# Reading a nanobody interface on RsfS

The nanobody examined here covers a patch of β-strands on ribosomal silencing factor RsfS from Succinivibrionaceae, along with neighbouring loops and a helical stretch near the C-terminus. This surface mixes aromatic, aliphatic and charged side chains.

Target sequence: MTNQAIIENITSAIEDIKGRDISVIDVRETSDVADYYMICTGTSTRHTTAIAEKVSESLHRSGIRTYGIEGEKSGDWVLLDAGSVILHVMIPQARDDYQLEKLYTA

Starting nanobody: EVQLVESGGGLVQAGGSLGLSCSASGLIFPIVFMGWYRQAPGKQREFVARIGESGGAYYADTVKGRFTISRDNAKNTVYLQMNSLKPEDTAVYYCSSTDILRLDYWGQGTLVTVSS

Computed backbone of the complex, before any changes:
């Protein structure tokens, strides 16, 4: 499955469940972990968890494997591992505190 | 401070098996992947496997079905069981830890040599 197809599926699923402020970061030159990081904002810890679950379901329906969801118990920062693409779903406070975009896009 | 210590490397014949382990200390962030990378002489470091706290594992295509990553969260230890080893698996294997801030931590590496 191509990175573009994964990113498009994730973007659409986030939008369908009203996730906000989607960033897509090419990290192929700056990270050994994945090809792309995606970041979006959920309005609450329940919303962040719901976004990750909705995206996981959408990827699965499209035949795209996922490899785990981390951080669901807290919900402040939920991570979905889609292999070459990693999605970070954060409440506004966590997104402001950690500023992941700055770490990868210098 | 974060420290990663690998063990288990050595010389093994093709078709054989070898288990690696890596103990982590000083982890301070809420989401931490643990994983393995490898680098053969004259080649770029390449991804082997990673595992999250939930136990979801992701493997490079070149090792699927032969390698198994596992994790003991209570001990902050990650394991790599390598079966059906081939000469092309010869490399220095590095343990890694990636937290949610993308602070990649690396061990010193352990050499695995697979003889034909």
């Amino acid at each position: 499955m191509t990175n573009q197809a994964i990113i498009e599926n994730i973007t659409s699923a986030i939008e369908d469940i009203k996730g906000r402020d989607i960033s897509v970061i090419d990290v192929r030159e700056t990270s050994d972990v994945a090809d792309y990081y995606m970041i979006c904002t959920g309005t609450s810890t329940r919303h962040t968890t719901a976004i990750a679950e909705k995206v996981s379901e959408s990827l699965h329906r499209s035949g795209i494997r996922t490899y785990g969801i981390e951080g669901e118990k807290s919900g402040d920062w939920v991570l979905l591992d889609a292999g070459s693409v990693i999605l970070h779903v954060m409440i506004p406070q966590a997104r402001d505190d950690y500023q992941l975009e700055k770490l990868y896009t210098a | 401070e974060v420290q990663l210590v690998e063990s288990g490397g050595g010389l093994v014949q093709a078709g054989g098996s070898l288990g690696l382990s890596c103990s982590a200390s000083g982890l301070i962030f809420p989401i931490v992947f643990m994983g393995w990378y490898r680098q053969a002489p004259g080649k770029q470091r390449e991804f082997v496997a990673r595992i999250g706290e939930s136990g979801g594992a992701y493997y490079a295509d070149t090792v699927k079905g032969r390698f198994t990553i596992s994790r003991d969260n209570a001990k902050n230890t990650v394991y790599l069981q390598m079966n059906s080893l081939k000469p092309e698996d010869t490399a220095v294997y590095y343990c890694s830890s990636t937290d949610i801030l993308r602070l990649d931590y690396w061990g010193q590496g352990t050499l695995v040599t697979v003889s034909s």

All structures and binding outcomes here are computed, and none is measured. Residues are numbered sequentially along each chain, not by an antibody scheme. Every mutation is in the binder, and each variant is built on and compared with the working design, the best one so far.

## p.Ile100Arg

What happens when isoleucine in CDR3 becomes a long, positively charged arginine?

Result: The variant ranks about the same, so the working design stays. Arg100 lies against target Trp77, as isoleucine does, and adds a hydrogen bond to its backbone. However, binder Ile31 loses contact with target Trp77 and Leu79, and binder Glu53 comes near the like-charged target Glu70. The gain and losses may cancel.

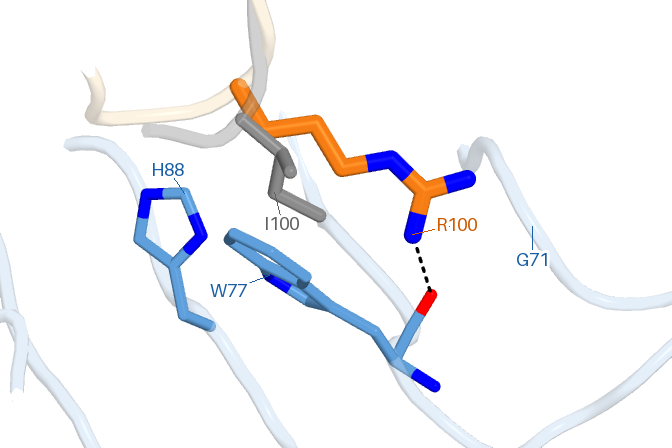
Close-up of p.Ile100Arg near target Trp77, with the old side chain gray, the new one orange and target residues blue. Each close-up shows one of several predicted models, with close polar atoms joined by dashes; the text goes by what most predictions agree on, which may be fewer bonds.

## p.Arg102Ile

How does the design fare with a branched hydrocarbon replacing arginine in CDR3?

Result: It is predicted to bind more weakly, and the mutation is dropped. Arg102 rests against target Thr30 and Tyr104. With isoleucine, the complex cannot be modelled reliably, so contacts cannot explain the decline.

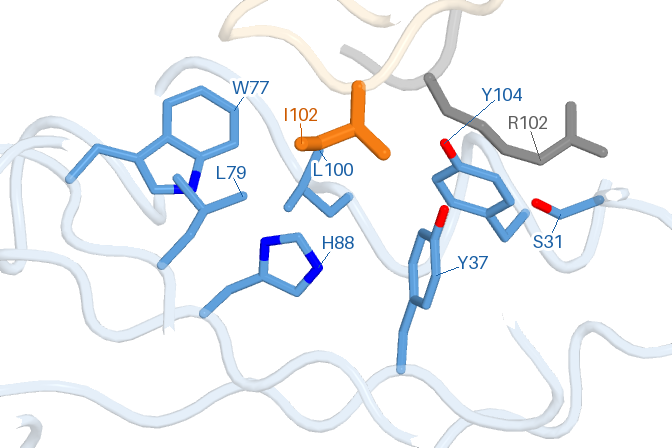
Position 102 in p.Arg102Ile, with target Tyr37, His88 and Tyr104.

## p.Gly52Gln

What follows from giving this CDR2 glycine a side chain?

Result: The variant underperforms badly in silico and is set aside. Gly52 only grazes target Glu70, and the glutamine variant has no trustworthy placement. Since binder Glu53 and Ser54 hydrogen-bond to that glutamate, a larger neighbour may crowd the loop or disturb its shape.

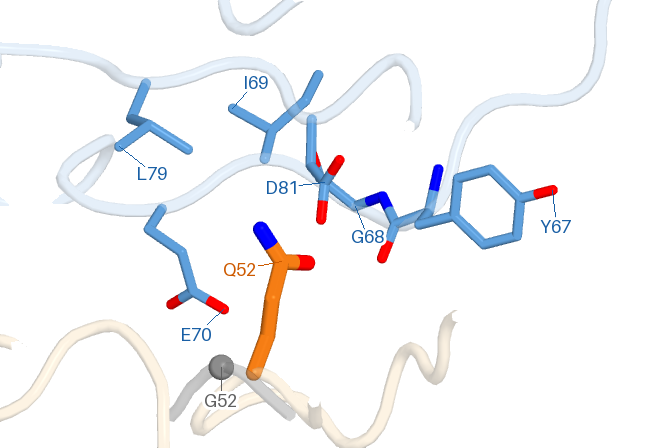
The p.Gly52Gln site beside target Glu70, Leu79 and Asp81.

## p.Ile100Arg + p.Arg102Leu

What if CDR3 takes arginine at 100 and leucine at 102 together?

Result: This variant ranks far higher and becomes the working design. Leu102 trades arginine's contacts with target Thr30 and Tyr104 for target Tyr37, Ile86 and His88, a strand surface suited to a nonpolar side chain. Arg100 again hydrogen-bonds to the backbone of target Trp77. In CDR1, Val32 takes over from Ile31 and Phe33 against target Leu79 and also meets target Glu70.

Because p.Ile100Arg alone is neutral, adding leucine appears decisive, though it may depend on Arg100. Isoleucine's earlier showing warns that hydrophobicity alone may not suffice.

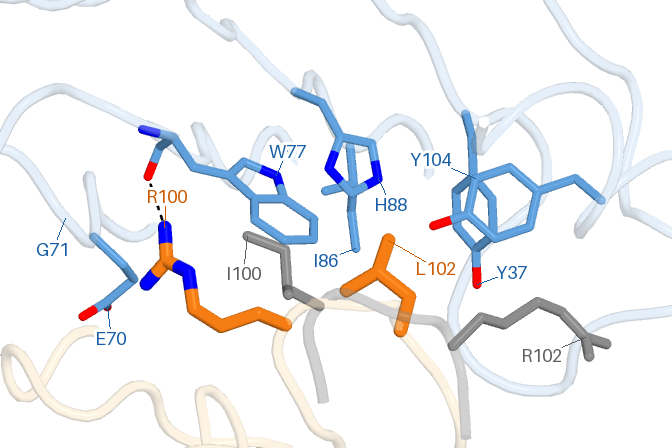
Both sites of p.Ile100Arg + p.Arg102Leu, with target Tyr37, Trp77, Ile86 and His88.

## p.Arg50His

How does histidine compare with arginine at this CDR2 position?

Result: Predicted binding is much weaker, so Arg50 stays. Arginine forms a salt bridge with target Asp81 and hydrogen-bonds to the backbones of target Val33 and Gly83. Histidine is shorter and mostly uncharged, so it probably cannot maintain that network, although the variant's structure is too uncertain to confirm this.

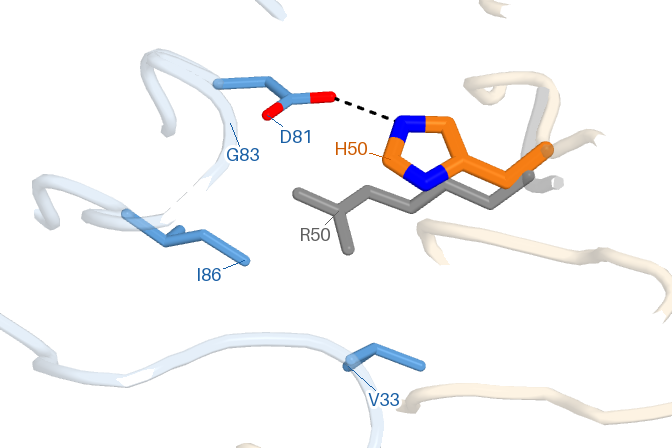
A view of p.Arg50His with target Val33, Asp81 and Gly83.

## p.Arg100Leu

What does leucine do at position 100 of the current CDR3?

Result: The variant ranks far lower and is discarded. Leucine still touches target Trp77 but has no side-chain donor for its backbone. The loop also shifts: binder Leu102 leaves target Ile86 and takes over Leu101's backbone hydrogen bond to target Tyr104. This suggests that Arg100 helps position the loop when Leu102 is present.

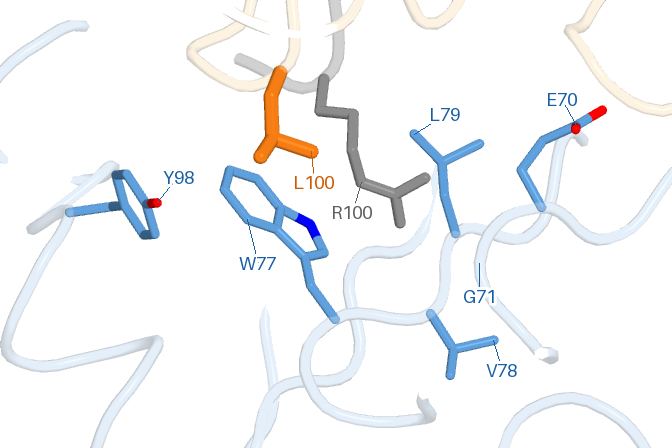
The p.Arg100Leu mutation near target Trp77 and Leu79.

## p.Phe29Ser

What is the effect of exchanging a CDR1 aromatic ring for a small polar group?

Result: The variant outperforms the working design in silico and replaces it. Neither residue at 29 touches the target consistently, and elsewhere binder Phe33 loses contact with target Val33. The contacts do not explain the gain.

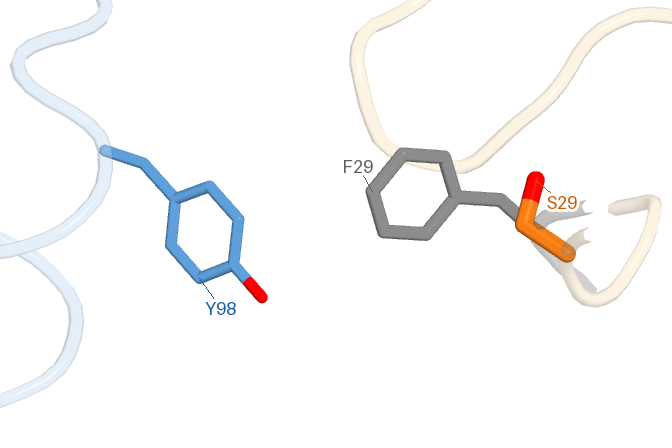
The p.Phe29Ser site, shown with target Tyr98.

## p.Leu101Asn

How does the design respond to a short amide in place of this CDR3 leucine?

Result: It is predicted to bind much more weakly, and Leu101 is retained. Leucine nestles among target Trp77, Tyr98 and Leu103, while its backbone hydrogen-bonds to target Tyr104. Asparagine merely brushes Tyr98, and binder Val32, Arg100 and Leu102 each lose packing too, despite some new contacts. It probably offers too little hydrocarbon for this site.

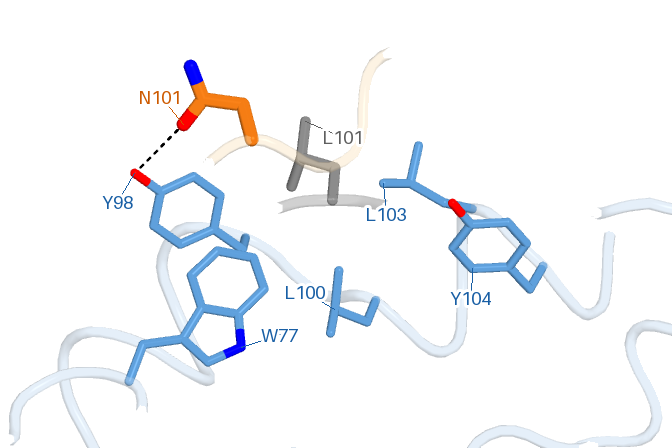
Position 101 in p.Leu101Asn, among target Trp77, Tyr98 and Leu103.

## p.Thr98Phe + p.Arg100Gln

What comes of pairing an aromatic residue with a neutral amide in CDR3?

Result: The ranking is essentially unchanged, and neither mutation is kept. Phe98 packs against target Val33, which threonine hardly reaches. Gln100 preserves both the contact with target Trp77 and the hydrogen bond to its backbone. Hydrogen bonding may therefore matter more than charge at 100, though the paired mutations could mask each other's effects.

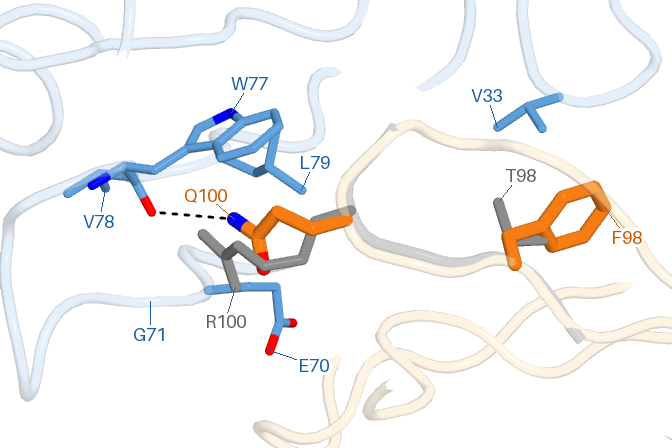
The two sites of p.Thr98Phe + p.Arg100Gln, with target Val33 and Trp77.

## p.Asp104Gln

What happens when an acid near the end of CDR3 becomes an amide?

Result: The variant is predicted to bind more tightly and is the new working design. Asp104 sits near target Asp32, another negative charge, whereas Gln104 is neutral and rests against target Val33. Relief of repulsion and the added packing plausibly both contribute.

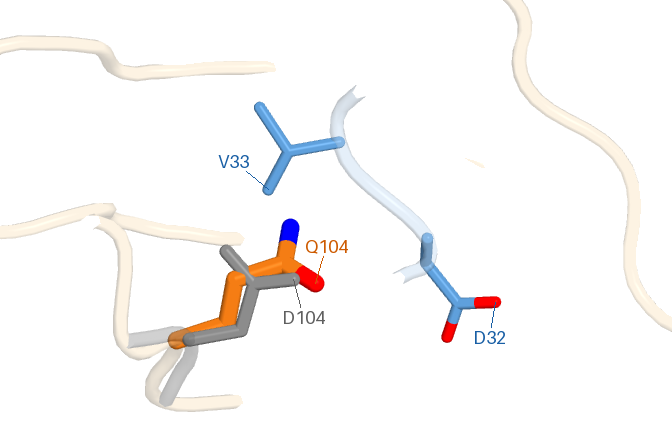
A view of p.Asp104Gln beside target Asp32 and Val33.

## p.Val32Phe + p.Leu101Glu

How does a larger CDR1 side chain combine with an acid in CDR3?

Result: The pair ranks much lower and is not carried forward. Phe32 keeps valine's contacts with target Glu70 and Leu79. Glu101 loses target Trp77, although it keeps its other partners and adds target Leu100. A carboxylate in these nonpolar surroundings could be costly, as could phenylalanine's bulk, and this variant cannot separate the two.

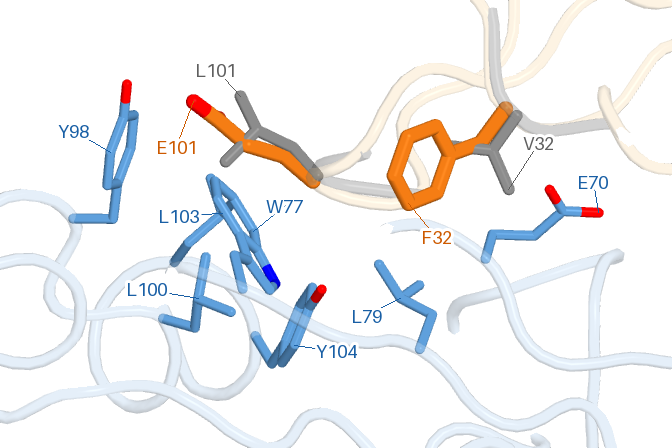
The p.Val32Phe + p.Leu101Glu sites, with target Glu70, Trp77, Leu79 and Tyr98.

## p.Leu102Met

How does flexible methionine compare with leucine at this CDR3 position?

Result: The two perform about equally in silico, so Leu102 stays. Methionine covers the same target Tyr37, Ile86 and His88 and extends to target Tyr104, while binder Arg100 picks up target Leu79. Either side chain seems to fill the site adequately, and extra contacts need not improve a design.

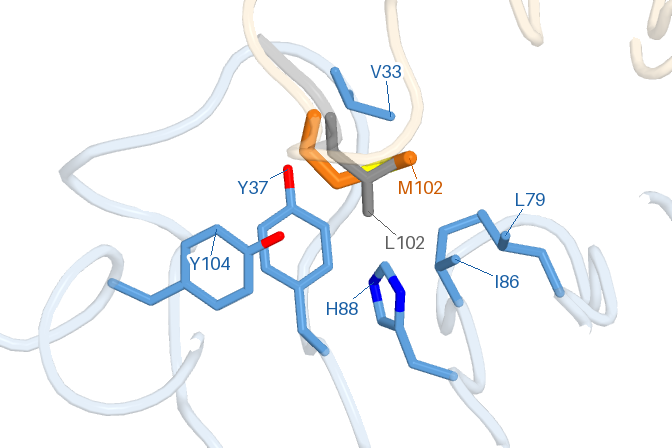
Position 102 in p.Leu102Met, with target Tyr37, Ile86, His88 and Tyr104.

## p.Leu102Glu

And what does a negative charge do at the same position?

Result: The variant falls far lower in the ranking and is dropped. Glu102 makes no lasting contact, abandoning leucine's site on target Tyr37, Ile86 and His88, and binder Leu101 loses target Leu103. The cost of stripping water from a carboxylate probably keeps it off this surface.

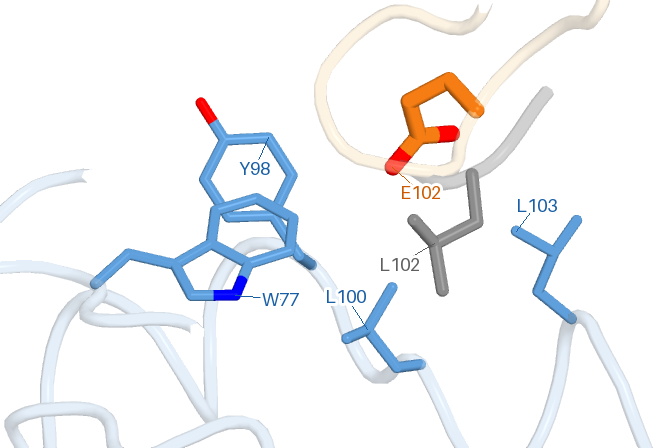
The p.Leu102Glu site with target Trp77, Tyr98, Leu100 and Leu103, the old binder laid onto the new pose.

## p.Val32Ala + p.Tyr58Val

What follows from shrinking side chains in both CDR1 and CDR2?

Result: The variant is predicted to bind far more weakly, and both mutations are discarded. Ala32 scarcely reaches target Glu70 and Leu79, which valine packs against. Val58 keeps tyrosine's contact with target Tyr67 but loses target Gly83. Either loss could be responsible.

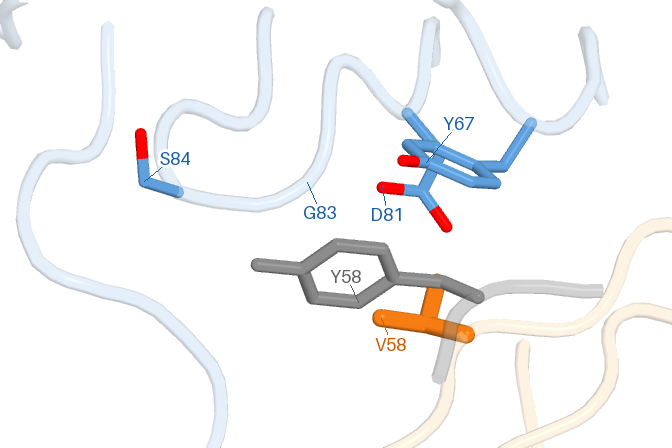
The p.Tyr58Val mutation near target Tyr67 and Gly83.

## p.Tyr58Thr

How does threonine fare at this CDR2 position, with nothing else changed?

Result: It underperforms by a wide margin in silico, so Tyr58 remains. Like valine, threonine touches target Tyr67 but not target Gly83. Tyrosine's broad ring seems needed to span both, which suggests that p.Tyr58Val contributes to the previous decline.

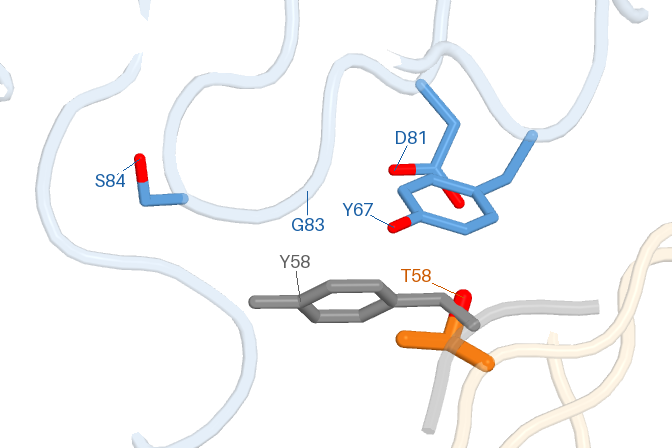
Position 58 in p.Tyr58Thr, with target Tyr67 and Gly83.

## p.Leu101Lys

What happens when lysine replaces leucine at 101 in CDR3?

Result: The variant ranks about level, leaving the working design unchanged. Lysine keeps target Trp77, Tyr98 and Leu103 and the backbone hydrogen bond to target Tyr104, and adds target Leu100. Its long hydrocarbon stem can probably stand in for leucine. Asparagine and glutamate have shorter stems, and both lose Trp77.

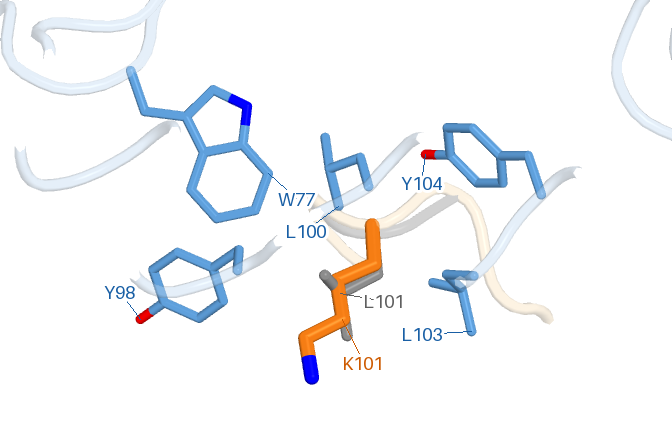
The p.Leu101Lys site among target Trp77, Tyr98, Leu100 and Leu103.

## What this target wants from a binder

The best design carries p.Phe29Ser + p.Ile100Arg + p.Arg102Leu + p.Asp104Gln. It ranks far higher than the starting nanobody, and its interface is predicted with confidence.

Final sequence: EVQLVESGGGLVQAGGSLGLSCSASGLISPIVFMGWYRQAPGKQREFVARIGESGGAYYADTVKGRFTISRDNAKNTVYLQMNSLKPEDTAVYYCSSTDRLLLQYWGQGTLVTVSS

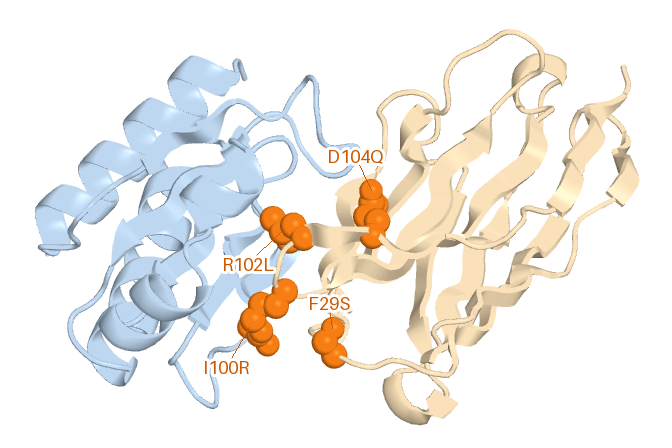
The whole final complex, with the target pale blue, the binder pale orange and side chains that differ from the start as orange spheres.

In CDR3, the predictions favor a long hydrogen-bond donor at 100 to reach the backbone of target Trp77, either arginine or possibly glutamine. Position 101 needs enough hydrocarbon, from leucine or lysine, to lie among target Trp77, Tyr98 and Leu103. Position 102 suits leucine or methionine against target Tyr37, Ile86 and His88. At 104, neutral glutamine is preferred to an acid near target Asp32.

In CDR2, the predictions favor Arg50 opposite target Asp81, glycine at 52, and Tyr58 across target Tyr67 and Gly83. CDR1 does better with serine at 29, for unclear reasons, and its Val32 covers target Glu70 and Leu79 but is never varied alone. Other modelled contacts go untested, including those of binder Tyr37 and Arg45 with target Asp32.

The predictions argue against shortening binder Arg50 or Tyr58, adding bulk at 52, removing the donor at 100 alongside Leu102, or placing a short polar residue at 101 or an acid at 102.